# Editing a minibinder against a cyanobacterial exported protein

The starting design is a 64-residue minibinder that lays its first strand alongside a strand of its target, an exported protein from Cyanobacteriota (the sequence may be a single domain). All structures and binding changes described here are computational predictions, not observations.

Target: MKLFKNYPLIILISFFFFGCDFESPSVSDNQINNSVEITPVDNTSLAQNLPIGAKLLINDQEIELEIAATPQQQSIGLMYRNSLPPNRGMLFPFNPPQTVSFWMKNVSIPLDMIFVSEGVVKNIVKAPPCKVEPCPLFNSNVPIDQVIELAENRSTELKINIGDRINVKMVEDEKKKEN

Starting design: EKPWEKIPKIPEDFDDYFAHFAIIDDDGVTFYFLVRNDDGELEFYEVRIDNDGNIFLRELDIEE

Binder H20, A22 and I24 pair their backbones with target W103, S101 and T99, respectively. Binder F21 rests against target F94 and F102, while binder Y32, L34 and F44 cover the target helix spanning P71 to I76. Each mutant is made from, and compared with, the running best, and edited positions always belong to the binder.

## D to V at position 15, Y to S at position 17

This mutant's complex is predicted to be about as tight as the starting design's. Binder D15 hydrogen-bonds through its backbone to target K105, whereas V15 only grazes it, as does either residue at position 17. That bond appears dispensable.

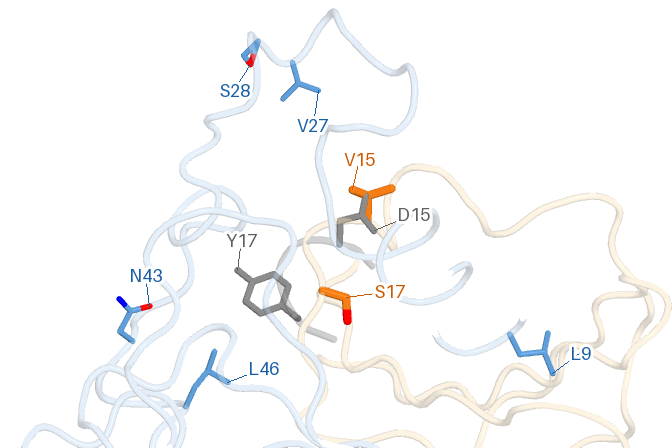
The edits D to V at position 15 and Y to S at position 17, with old side chains gray, new ones orange, and target residues including L9, N43 and L46 blue. Here and below, any dashes link polar atoms that lie close in one sampled model; the description keeps to bonds found in a majority of the models.

## E to Q at position 12, I to S at position 24

The computed verdict is that this pair destabilizes binding. Position 12 makes no lasting contact either way. Binder S24 keeps the backbone bond to target T99 but loses isoleucine's packing against it, suggesting that strand pairing benefits from a nonpolar side chain here. Binder E63 also loses its hydrogen bond to target T70.

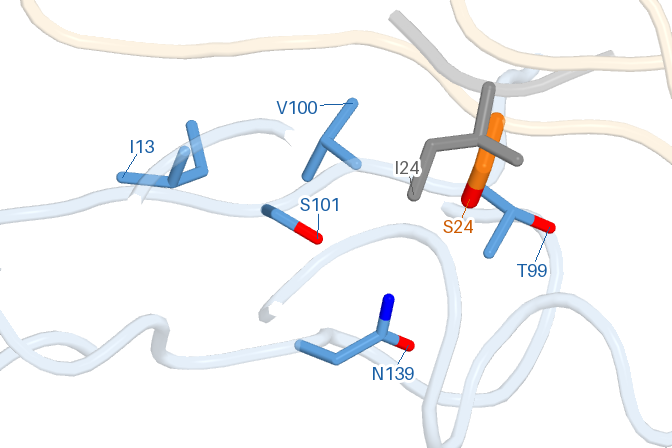
I to S at position 24, with target I13, T99, V100 and S101.

## F to Q at position 21, I to S at position 24

Per the model, these edits probably lower affinity greatly, and no reliable bound structure emerges. The previous mutant also carries S24 and suffers less, so suspicion falls on position 21. A flexible, polar glutamine would poorly replace a ring that fits against target Q74, S75, F94 and F102.

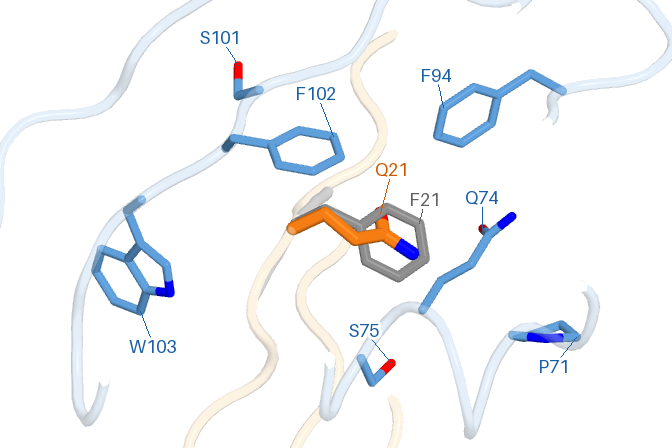
F to Q at position 21, with target Q74, S75, F94 and F102.

## A to M at position 22, R to N at position 36

Here the edits lower predicted affinity. Binder M22 keeps its backbone bond to target S101, but lies against target S101 and L137 instead of W103. Binder N36 loses arginine's hydrogen bond to target S45. Either loss could matter, and a new salt bridge between binder D16 and target K105 does not compensate.

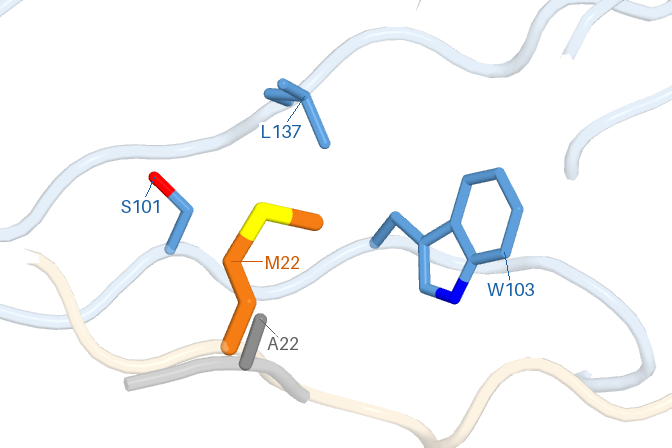
A to M at position 22, with target S101, W103 and L137.

## A to N at position 22, I to G at position 23

Carrying these edits, the binder is expected to interact far more weakly, and it cannot be placed with confidence. The original side chains touch target W103 and Q98, respectively. Asparagine and glycine both form strands poorly, so the pair may disrupt backbone pairing as well as packing.

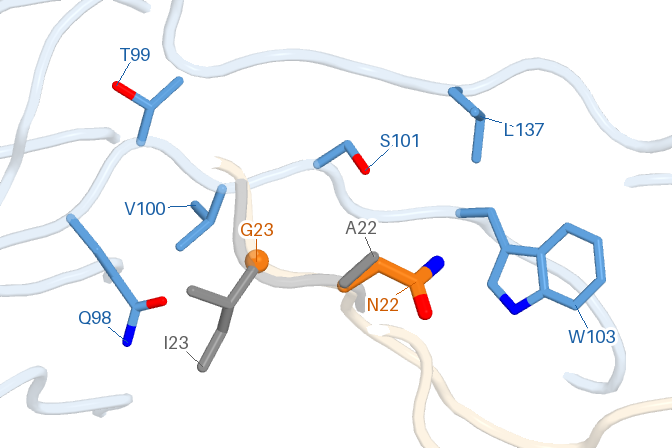
A to N at position 22 and I to G at position 23, with target Q98, S101 and W103.

## A to G at position 22, E to G at position 63

This mutant is predicted to bind less avidly than the running best. Binder G22 still pairs with target S101 but lacks the methyl group that meets target W103. Binder G63 gives up the contacts with target T70 and Q72, and the binder shifts. The contributions of the two edits cannot be separated.

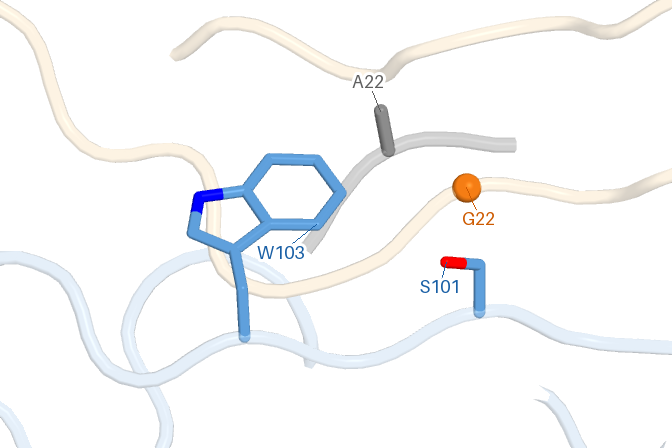
A to G at position 22, with target S101 and W103.

## D to M at position 15, I to Y at position 62

The modelled complex is less tight than that of the running best. Position 15 trades its bond to target K105 for packing against target F17, while binder Y62 stays against target Q72. The binder moves, parting its Y32 from target P71 and its E63 from target T70, which may outweigh the new contact.

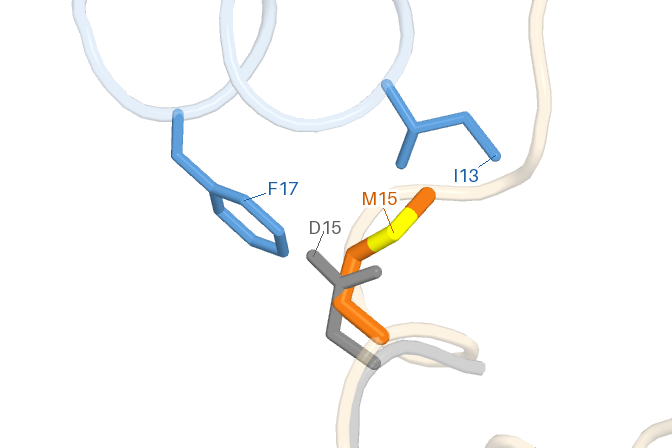
D to M at position 15, with target I13 and F17 and the old binder superimposed on the new pose.

## E to Q at position 12, D to E at position 16

The computed verdict on these edits is neutral. Position 12 remains without a stable contact, and position 16 keeps its charge and its glancing contact with target K105 and N106. The tolerance of Q12 here points to S24 as the likelier liability when those two appear together.

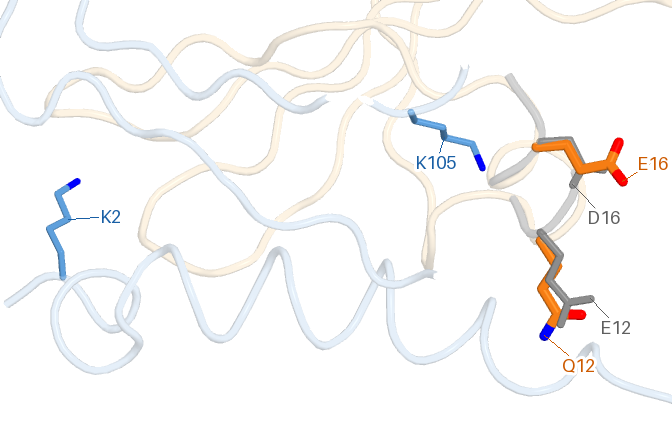
D to E at position 16 and E to Q at position 12, with target K2 and K105.

## H to R at position 20, F to H at position 21

Per the model, these edits probably leave affinity unchanged. Binder R20 turns a hydrogen bond with target E149 into a salt bridge, and exchanges target F92 and F102 for I76, M79 and V107. Binder H21 retains contact with target Q74, F94 and F102 but loses S75. Both edits may be harmless, or a gain may cancel a loss.

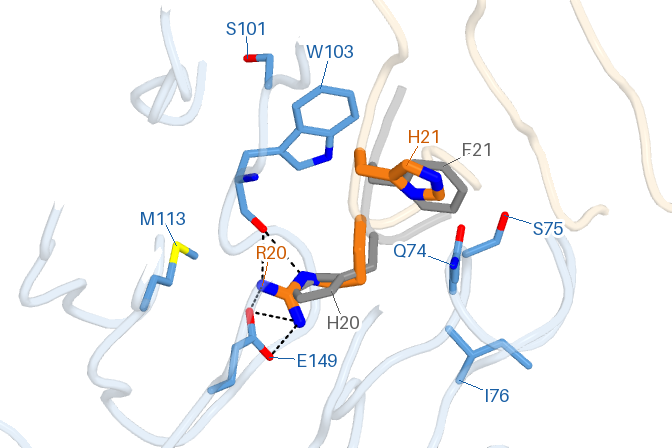
H to R at position 20 and F to H at position 21, with target Q74, S75, W103 and E149.

## H to R at position 20, F to I at position 31

With this pair, the binder forms a stronger predicted interaction, and the mutant becomes the running best. Binder R20 again bridges to target E149 and lies against target M79 and V107, now with binder F21 retained. Arginine's long chain and charged tip plausibly suit this mixture of nonpolar and acidic neighbours.

Binder I31, like the phenylalanine before it, only brushes the target. However, the pose shifts and binder F18 reaches target S75 and I76, so the smaller residue may help the binder settle. Both edits carry forward, and neither can be credited alone.

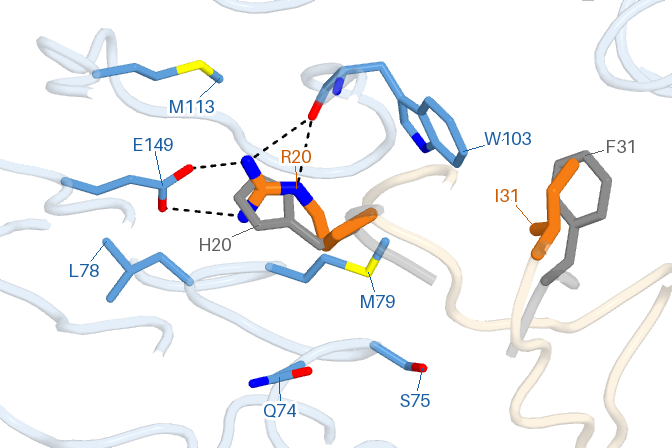
H to R at position 20 and F to I at position 31, with target S75, M79, W103 and E149.

## A to V at position 19, V to F at position 29

Carrying these edits, the binder is expected to interact more weakly than the new running best. Binder V19 gains packing against target W103 but loses a backbone bond to target S75, while binder A22 loses its W103 contact. Valine may crowd this spot. Binder F29 reaches target L9, L12 and I13 without rescuing the mutant.

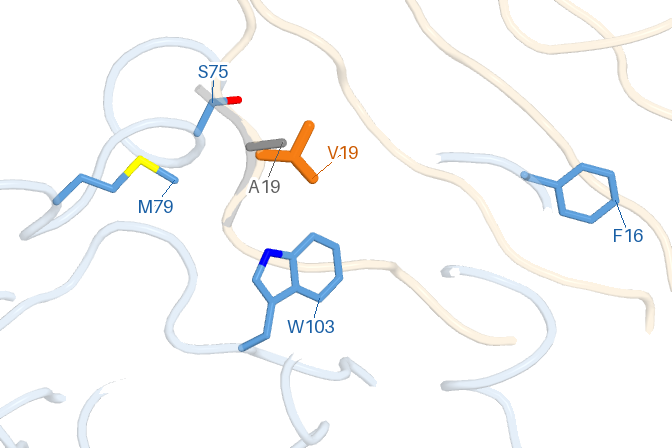
A to V at position 19, with target F16, S75, M79 and W103.

## R to K at position 36, F to I at position 44

This mutant is predicted to bind about as well as the running best. Either basic residue at position 36 merely skims target L46. Binder I44 keeps target P71 but loses Q72, and binder Y32 gains a backbone hydrogen bond to target S75. A smaller hydrophobic residue seems adequate against this helix.

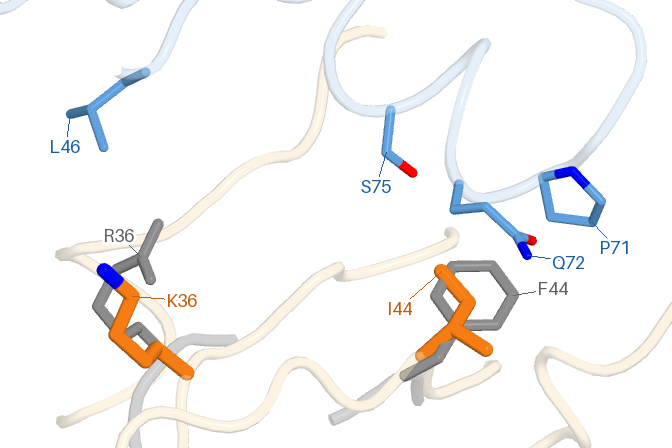
F to I at position 44 and R to K at position 36, with target L46, P71, Q72 and S75.

## A to G at position 19, L to V at position 34

The modelled complex is tighter, and both edits join R20 and I31 in the running best. Binder G19 keeps its bond to target W103, while the backbone bond to target S75 passes to binder R20. Position 34 moves from target I76 to M79, and binder F18 leaves target L46 and S75 for F17 and W103. Trimming two side chains may permit a better seating, although the share of each is unknown.

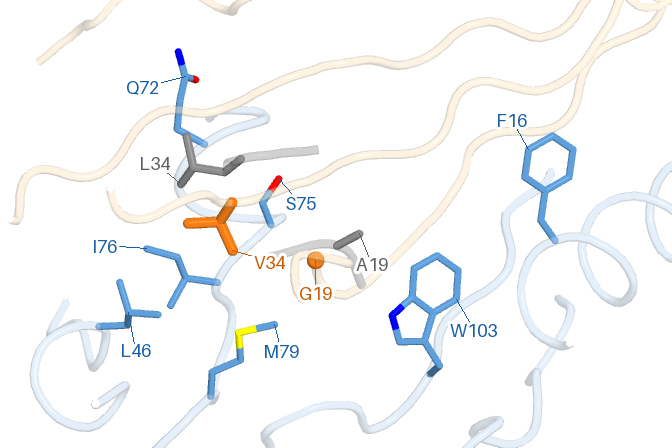
A to G at position 19 and L to V at position 34, with target S75, I76, M79 and W103.

## A to K at position 22, I to Q at position 24

The computed verdict is destabilizing for binding. Both backbone bonds survive, but binder K22 loses the packing against target W103, and binder Q24 loses that against target I13 and T99. As with earlier edits at these positions, backbone pairing seems insufficient without well-fitting side chains.

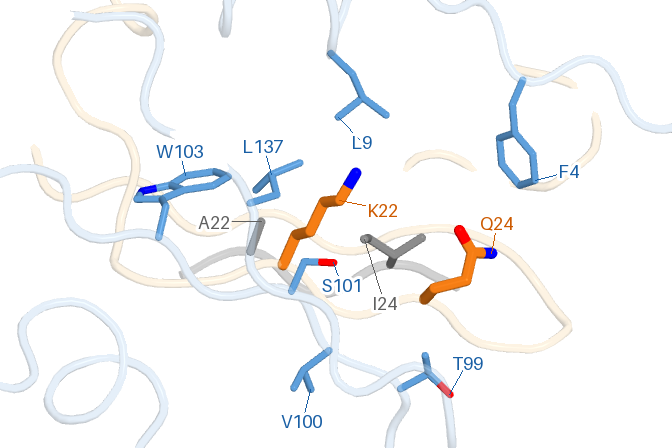
A to K at position 22 and I to Q at position 24, with target T99, S101 and W103.

## R to Y at position 36, I to E at position 49

Per the model, this pair probably does not alter affinity. Binder R36, which hydrogen-bonds to target S45 in the running best, gives way to a tyrosine resting on target L46. Binder E49 newly touches target I10, while binder F18 parts from target F17. These exchanges may roughly balance.

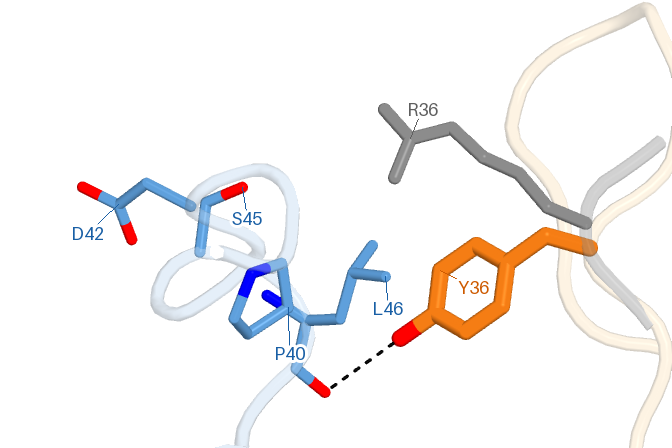
R to Y at position 36, with target D42, S45 and L46.

## D to Y at position 52, L to A at position 60

These edits reduce the binder's predicted affinity. Position 52 has no persistent target contact in either form. Binder L60 leans on target Q72, which alanine scarcely reaches. Lost packing is the simpler explanation, though an effect of Y52 on the binder's own loop remains possible.

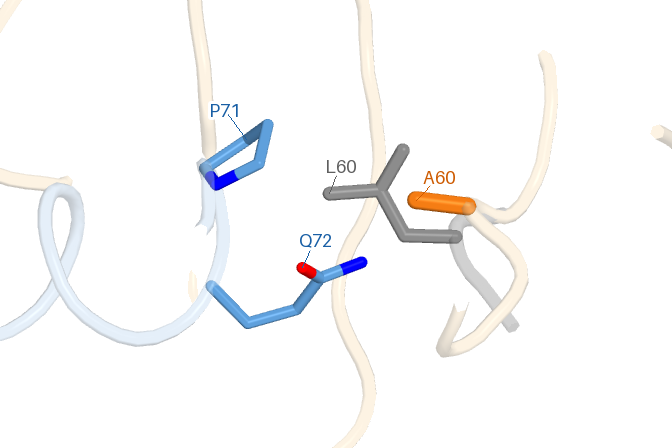
L to A at position 60, with target P71 and Q72.

## D to E at position 16, D to L at position 61

With these edits, the binder's modelled interaction matches that of the running best. Position 16 still only grazes target K105. Position 61 bonds to target Q72 through its backbone, which probably explains why leucine can stand in for aspartate.

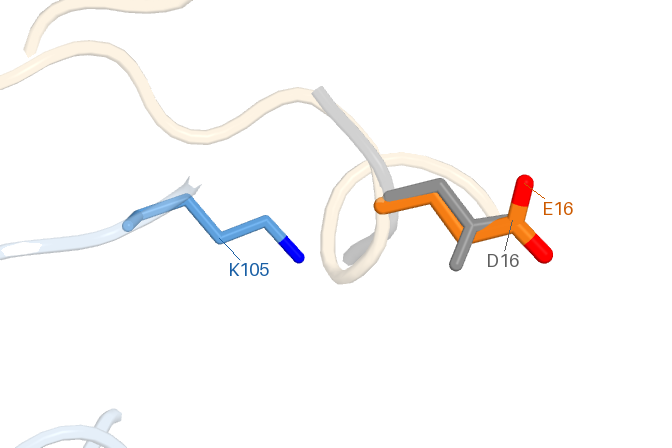
D to E at position 16, with target K105.

## R to W at position 20, V to L at position 29

This mutant is predicted to bind far less avidly, and no dependable bound arrangement is found. Tryptophan cannot reproduce arginine's salt bridge to target E149, and its rigid rings may not fit between target S75 and W103. The leucine could also disturb the fit of position 29 against target L9 and I13, though it is the milder chemical change.

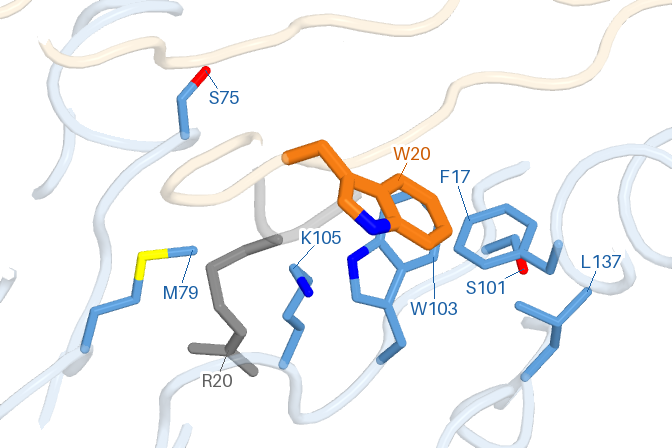
R to W at position 20, with the mutant superimposed on the earlier design's pose beside target S75, M79 and W103.

## The best design and what the target favors

The best design carries H to R at position 20, F to I at position 31, A to G at position 19 and L to V at position 34. It is predicted to bind far better than the starting design, with a confidently modelled interface.

Final design: EKPWEKIPKIPEDFDDYFGRFAIIDDDGVTIYFVVRNDDGELEFYEVRIDNDGNIFLRELDIEE

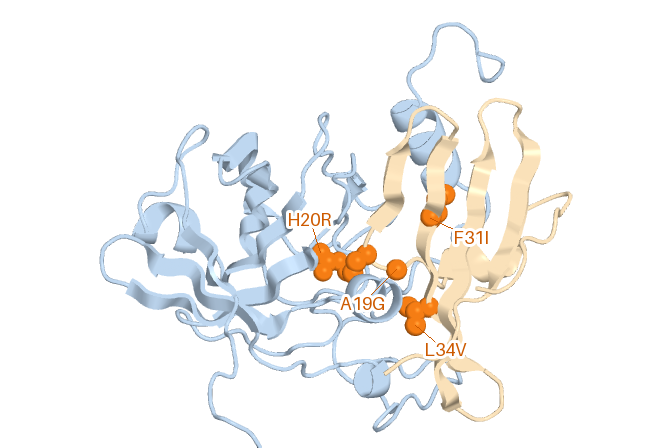
The whole final complex, with the target pale blue, the binder pale orange and the side chains that differ from the start as orange spheres.

The predictions favor an interface built on binder positions 19 to 24, whose backbone pairs with target T99, S101, W103 and S75. Because the edits come in pairs, individual preferences are inferences. They point to glycine at 19, arginine at 20 reaching target E149, and an aromatic ring at 21 against target F94 and F102. They also favor alanine at 22 beside target W103, where mutants with larger and smaller residues all fare worse, and hydrophobic strand-formers at 23 and 24.

Around this core, the predictions favor modest branched side chains at binder positions 31 and 34, with hydrophobic cover for the target helix from positions 44 and 60. Positions 12, 16, 17, 49 and 61 appear to tolerate the edits tried. The predictions argue against added bulk at 19, tryptophan at 20, glutamine at 21, glycine in the pairing strand and polar residues at 24, and they give no support to enlarging V29 on the binder.